Biochemist: What surface does this nanobody cover on its target, the bacterial large polyvalent protein associated domain-containing protein?

Structural biologist: A patch of helix, strand and acidic loops. The structures are computed, and every effect I describe rests on a predicted assessment of the interface, not a measurement.

Biochemist: Here are the sequences, each numbered sequentially, without antibody numbering.

Target: MSADGKKKYKIRHAAQQVAQRVKEDYPQVKTEIDFETIEAGEDAYVWITVDTPDLIDDVRAAACNYAGDFWEAEDIFIVPRMR

Starting binder: QVQLVESGGGLVQAGGSLRLSCAASGFISSFQINYWYRQAPGKEREWVAAISSAGGLTRYADSVKGRFTISRDNAKNTVYLQMNSLKPEDTAVYYCNVDDYGSTGGDEHYWGQGTQVTVSA

The predicted pose of the binder on its target:
Amino acid sequence: MSADGKKKYKIRHAAQQVAQRVKEDYPQVKTEIDFETIEAGEDAYVWITVDTPDLIDDVRAAACNYAGDFWEAEDIFIVPRMR
Amino acid sequence: QVQLVESGGGLVQAGGSLRLSCAASGFISSFQINYWYRQAPGKEREWVAAISSAGGLTRYADSVKGRFTISRDNAKNTVYLQMNSLKPEDTAVYYCNVDDYGSTGGDEHYWGQGTQVTVSA
Repeated sequence: MSADGKKKYKIRHAAQQVAQRVKEDYPQVKTEIDFETIEAGEDAYVWITVDTPDLIDDVRAAACNYAGDFWEAEDIFIVPRMR
Repeated sequence: QVQLVESGGGLVQAGGSLRLSCAASGFISSFQINYWYRQAPGKEREWVAAISSAGGLTRYADSVKGRFTISRDNAKNTVYLQMNSLKPEDTAVYYCNVDDYGSTGGDEHYWGQGTQVTVSA
């Protein structure tokens, strides 16, 4: 596996982990991983649909913490997007 | 609405240094990422650096690692790009950008109008 392929695998895994951890904390949310609409310098979006408006800030904070762990530990830049 | 104004560009000899500033006004949430991008004539826009809202996490394009440093002063709502060891290939219009992912909905990117950096051989 090339160095680029190893990076892409790590990015996919990080995005999946962020999404999974958010769903573990908030089972009612829906997530979608997006590698297509990102801007240059971003690695992936995790789109998070929250049907309960009162929870949006809590969900956003949790998702950003999980994403920040991957940025800090592995230089993988996952961006949570709320909708 | 966020407004971004870049400053600090200019003409400099190769090997020289410049510091760019990006001053923000308007409402900015606590969940944002600040970026620097650049675009040379006839080329696609290129990402340069990113910094988290708290300022503890940074990221750089490979072409500028070790030469450029992104930083922020939250009291002034200003993001900086210190550019050292400048090369002619760094010549471009530099744009700051804010991705305010603390808001709901789609593309919440805000762009400045840019500042020209020209590096002579």

Should I expect G55R in the binder's CDR2 to boost binding?

Structural biologist: Yes, a large boost is predicted. Glycine has no lasting contact here. Arginine forms salt bridges with the target's D69 and E72, hydrogen-bonds to the backbone of N65 and G68, and lies against G68. Its long, positive side chain appears to suit this acidic helix. This becomes the best design so far.

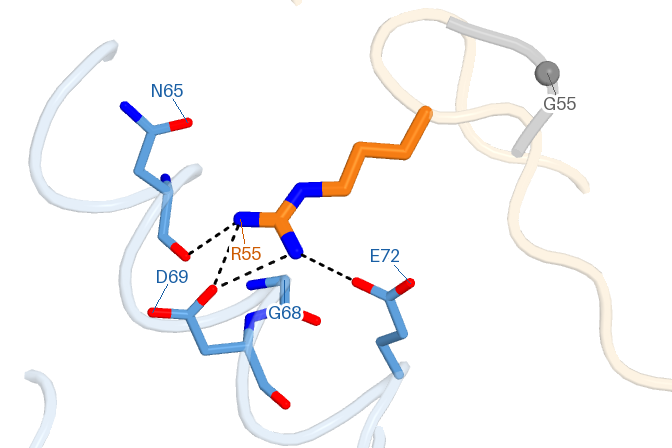
G55R beside target N65, G68, D69 and E72, with the old side chain gray, the new one orange and target residues blue. Only one of the repeated predictions is pictured each time, with dashes for its possible hydrogen bonds; a bond that most other predictions lack is treated as absent in the text.

Biochemist: How would R55G with S103T in CDR3 change engagement with the target?

Structural biologist: It greatly weakens predicted engagement. The arginine's contacts vanish, and binder R59 loses its hydrogen bond to the backbone of target D75. Position 103 only grazes target R60 as either serine or threonine, so the reversal at 55 is the likelier cause.

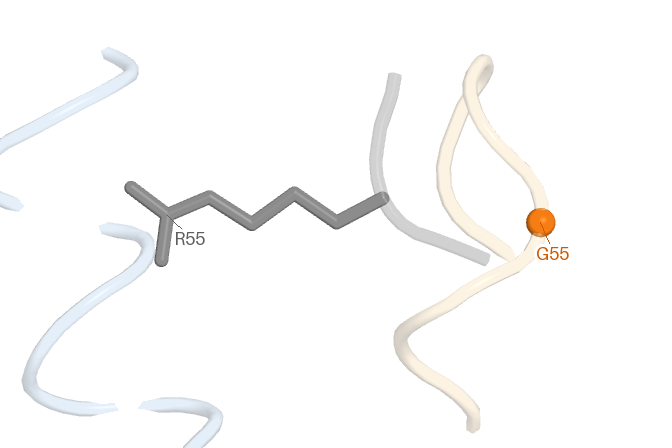
R55G, with no target residue close enough to draw.

Biochemist: Suppose someone swaps in S52N, in CDR2. Would that be an upgrade?

Structural biologist: No, a predicted downgrade. Both residues rest against target W71, but binder R55 loses its hydrogen bond to the backbone of target G68. The larger asparagine may nudge the loop out of position.

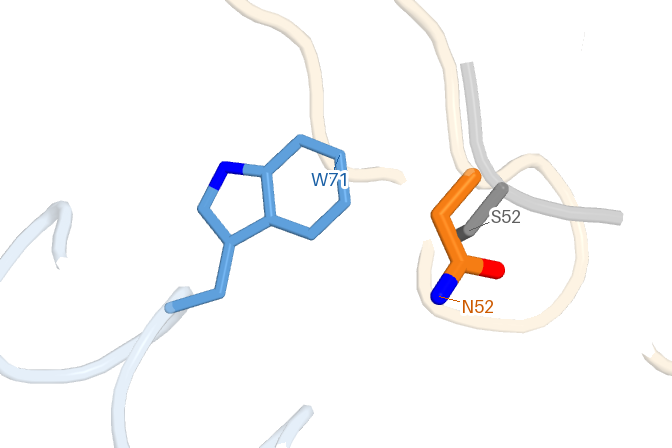
S52N beside target W71.

Biochemist: Should I expect R55H, R59W and G105R together to boost binding?

Structural biologist: No, expect a steep decline. This mutant can't be placed reliably on the target, so its contacts are unknown. Besides R55, it gives up CDR2's R59, which forms salt bridges with target D43 and D75, and CDR3's G105, whose backbone bonds to that of target R83. Removing positive charge from those acidic sites plausibly hurts, but the mutations can't be separated.

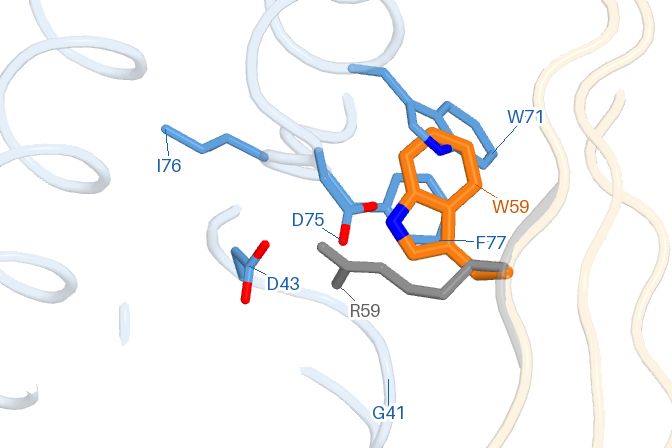
R59W laid onto the earlier design's pose, with target G41, D43, W71, D75, I76 and F77.

Biochemist: How would G105W alone change engagement?

Structural biologist: It leaves predicted engagement about the same. Tryptophan finds no stable partner, and backbone hydrogen bonds disappear between binder 105 and target R83, and between binder G102 and target R60. They apparently matter little here. The best design so far keeps G105.

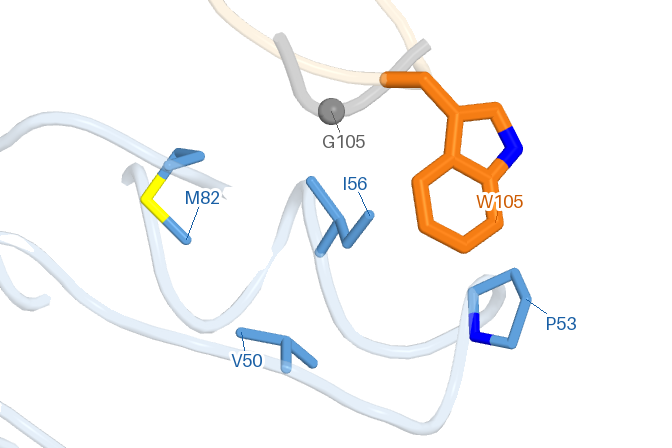
G105W with target V50, P53, I56 and M82.

Biochemist: Would swapping in R55K and T58S, both in CDR2, be an upgrade?

Structural biologist: No, a large predicted downgrade, with no trustworthy bound arrangement. Lysine keeps the charge but lacks arginine's flat guanidinium group, which can bond in several directions at once. Binder T58 bonds to target W71 through its backbone, as serine also could, so I suspect the lysine, though it isn't tested alone.

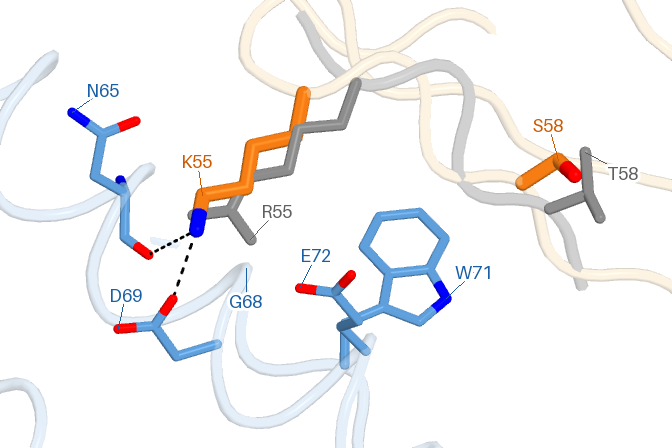
R55K and T58S with target N65, G68, D69, W71 and E72.

Biochemist: Should I expect a boost from R55V?

Structural biologist: No, expect a sharp decline. The binder's placement becomes uncertain. Valine is short and nonpolar, so it presumably can't replace arginine's salt bridges and hydrogen bonds along the target helix.

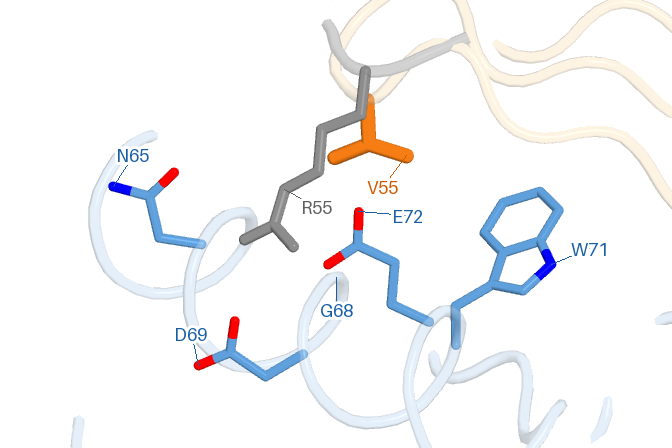
R55V with target N65, G68, D69, W71 and E72.

Biochemist: How would Y35K in CDR1, with S52M and L57K in CDR2, change engagement?

Structural biologist: It weakens modelled engagement. K35 trades tyrosine's hydrogen bond to target E42 for a salt bridge, but loses contact with target F77. M52 reaches target G68 as well as W71, while K57 keeps W71 and E72 but leaves G68. Binder R55 again loses its bond to the G68 backbone. The added charge seems not to repay these losses.

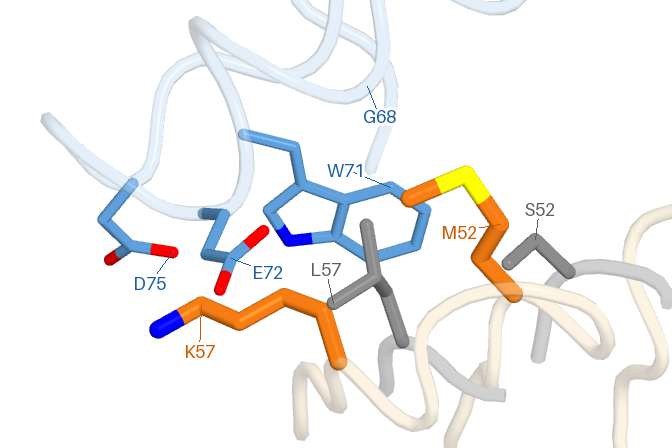
L57K and S52M with target G68, W71, E72 and D75.

Biochemist: Suppose someone introduces S52R, R55Y and G105Y. An upgrade?

Structural biologist: No, a severe computed downgrade, and the complex is too uncertain to read contacts from. Tyrosine can't reproduce R55's salt bridges, and an arginine at 52, where serine sits against target W71, doesn't rescue this combination.

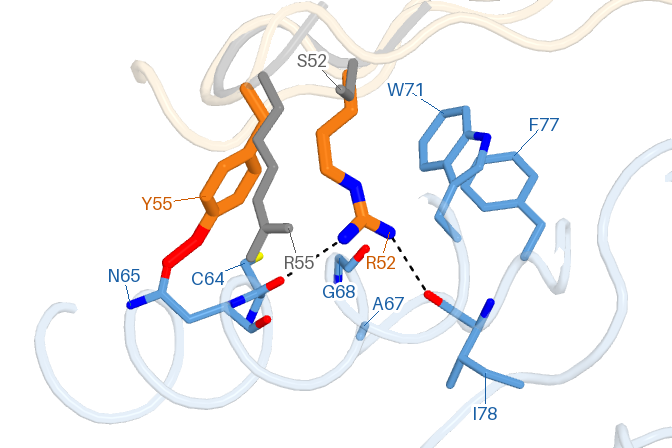
R55Y and S52R with target C64, N65, A67, G68, W71, F77 and I78.

Biochemist: Should I expect D100Y in CDR3 to boost binding?

Structural biologist: Yes, a boost is predicted, though the contacts don't clearly explain it. Neither residue touches the target consistently. Elsewhere, binder D107 gains a hydrogen bond to the backbone of target M82, while binder Y101 leaves target V79 and binder G102 loses its bond to target R60. The loop may settle differently. D100Y joins G55R in the best design so far.

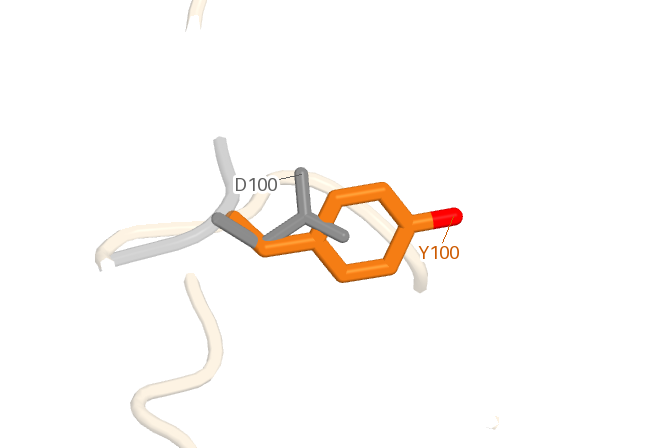
D100Y, with no target residue near enough to show.

Biochemist: How would R55H by itself change that design's engagement?

Structural biologist: It weakens predicted engagement substantially. Histidine still touches target G68, but the salt bridges to D69 and E72 and the backbone hydrogen bonds are gone. Binder R59 gains contact with target G41, evidently too little to compensate. Histidine is probably too short and too seldom charged.

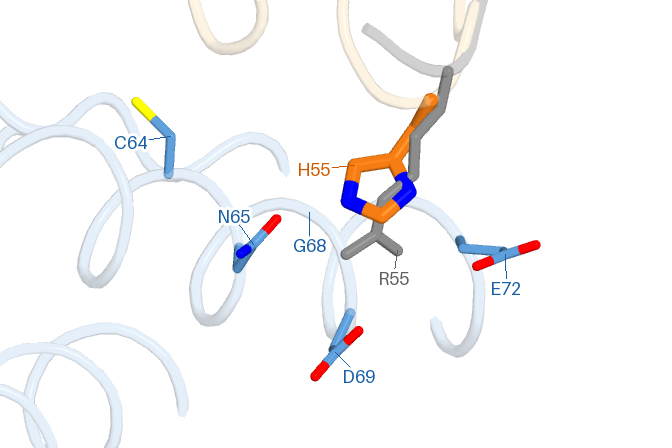
R55H with target C64, N65, G68, D69 and E72.

Biochemist: Would F31Y in CDR1 plus D99L in CDR3 be an upgrade?

Structural biologist: Yes, a predicted upgrade. By this stage F31 has no persistent contact, whereas tyrosine settles against A61 and C64 on the target helix. L99 replaces a salt bridge to target R81 with packing against it, which arginine's long side chain allows. Either mutation could be responsible, and both enter the best design so far.

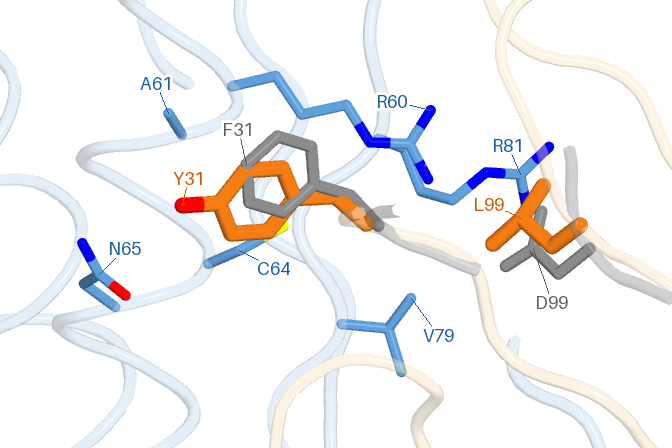
F31Y and D99L with target R60, A61, C64, N65, V79 and R81.

Biochemist: Should I expect G105S to boost binding?

Structural biologist: No, expect essentially no change. Glycine just brushes target I56 and M82, and serine makes no sustained contact, so little seems at stake. G105 stays.

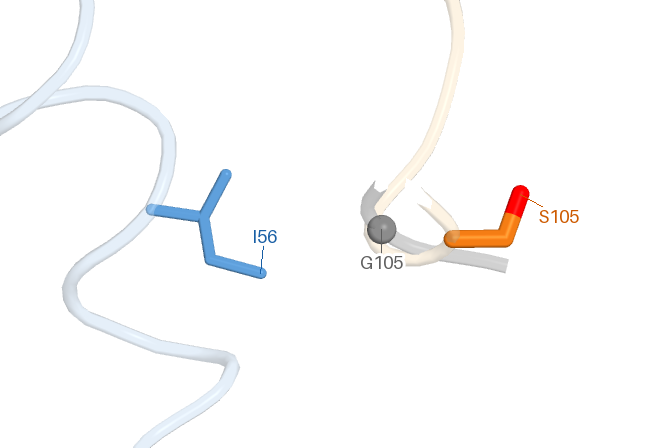
G105S near target I56.

Biochemist: How would A50F in CDR2 change engagement?

Structural biologist: It sharply weakens computed engagement. Alanine already sits against target F77. Phenylalanine keeps that contact and adds target G41, but binder T58 loses its backbone bond to target W71, and binder R59 comes off F77. The ring probably crowds a snug site and displaces its neighbours.

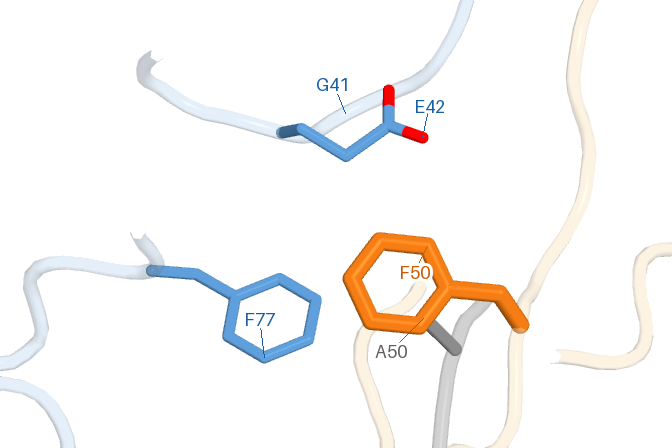
A50F with target G41, E42 and F77.

Biochemist: Suppose someone puts G102P, S103P and G106P into CDR3. Would that be an upgrade?

Structural biologist: Yes, an upgrade is expected. Of the old residues, only G106 even skims the target, at M82. Now P102 grazes target I56, P103 rests on D57 and P106 on R83. Binder R55 adds a hydrogen bond to target N65, while binder Y31 loses target A61. Prolines restrict the backbone and may hold the loop in a useful shape, though none earns individual credit. All three join the best design so far.

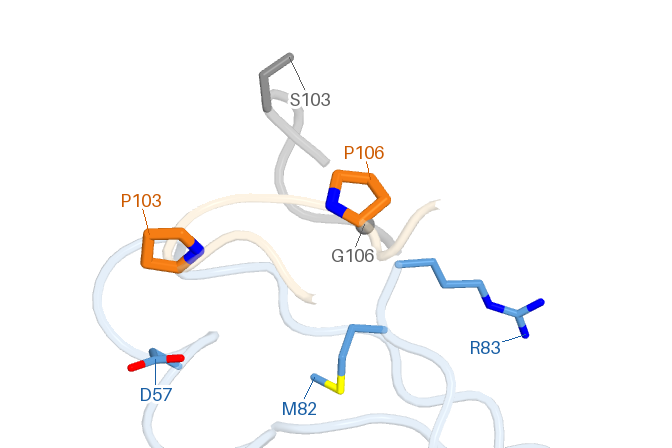
S103P and G106P with target D57, M82 and R83.

Biochemist: Should I expect a boost from S52F, Y101M and P106D?

Structural biologist: No, expect a large decline. Binder Y101 lies against target R60, C64 and M82 and hydrogen-bonds to the P80 backbone, while methionine keeps only R60. F52 touches target C64 as well as W71, and D106 still meets R83. Binder R55 loses its bond to target G68 and its packing against D69, and binder S30 loses its bond to target R60. New links from binder P102 and D107 to R60, and from Y31 to target A61, apparently fall short. I suspect positions 52 and 101, but neither is isolated here.

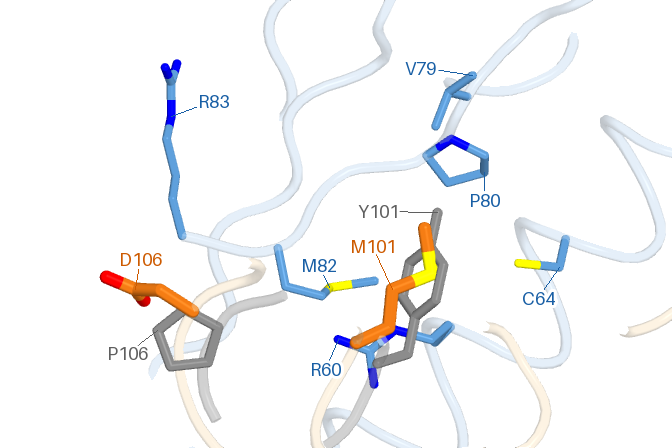
Y101M and P106D with target R60, C64, V79, P80, M82 and R83.

Biochemist: Which design is best overall?

Structural biologist: The one carrying F31Y, G55R, D99L, D100Y, G102P, S103P and G106P. Its predicted binding is far better than the starting binder's, and its interface is modelled with confidence.

Final binder: QVQLVESGGGLVQAGGSLRLSCAASGFISSYQINYWYRQAPGKEREWVAAISSARGLTRYADSVKGRFTISRDNAKNTVYLQMNSLKPEDTAVYYCNVLYYPPTGPDEHYWGQGTQVTVSA

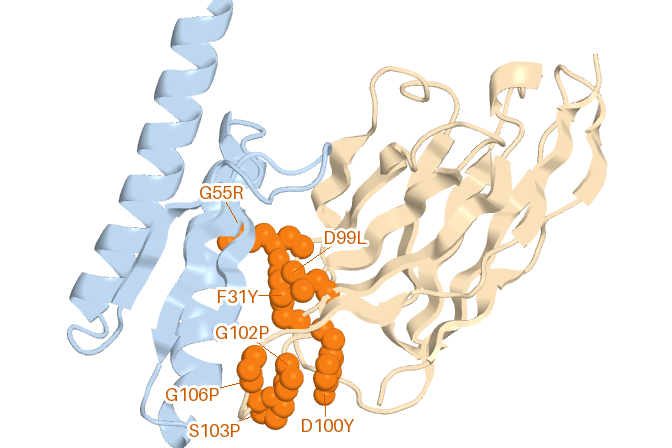
The whole final complex, with the target pale blue, the binder pale orange and side chains that differ from the start as orange spheres.

Biochemist: So what does this target want from a binder?

Structural biologist: Above all, the predictions favor arginine at binder position 55, facing target D69 and E72. Every mutant that replaces it fares far worse. Binder R59 likewise pairs with target D43 and D75, while binder Y35 and L57 cover target F77 and W71 respectively, although these three are only changed alongside other mutations.

Beside those same target aromatics, the predictions favor small residues, alanine at binder position 50 and serine at 52. They also favor Y100, the Y31 and L99 pair, and prolines at 102, 103 and 106 as a group, with Y101 kept to span the target's helix and strand. Position 105 tolerates serine or tryptophan without benefit. They argue against adding bulk at 50 or 52, and against assuming that an extra contact or positive charge helps when CDR2 loses hydrogen bonds in the process.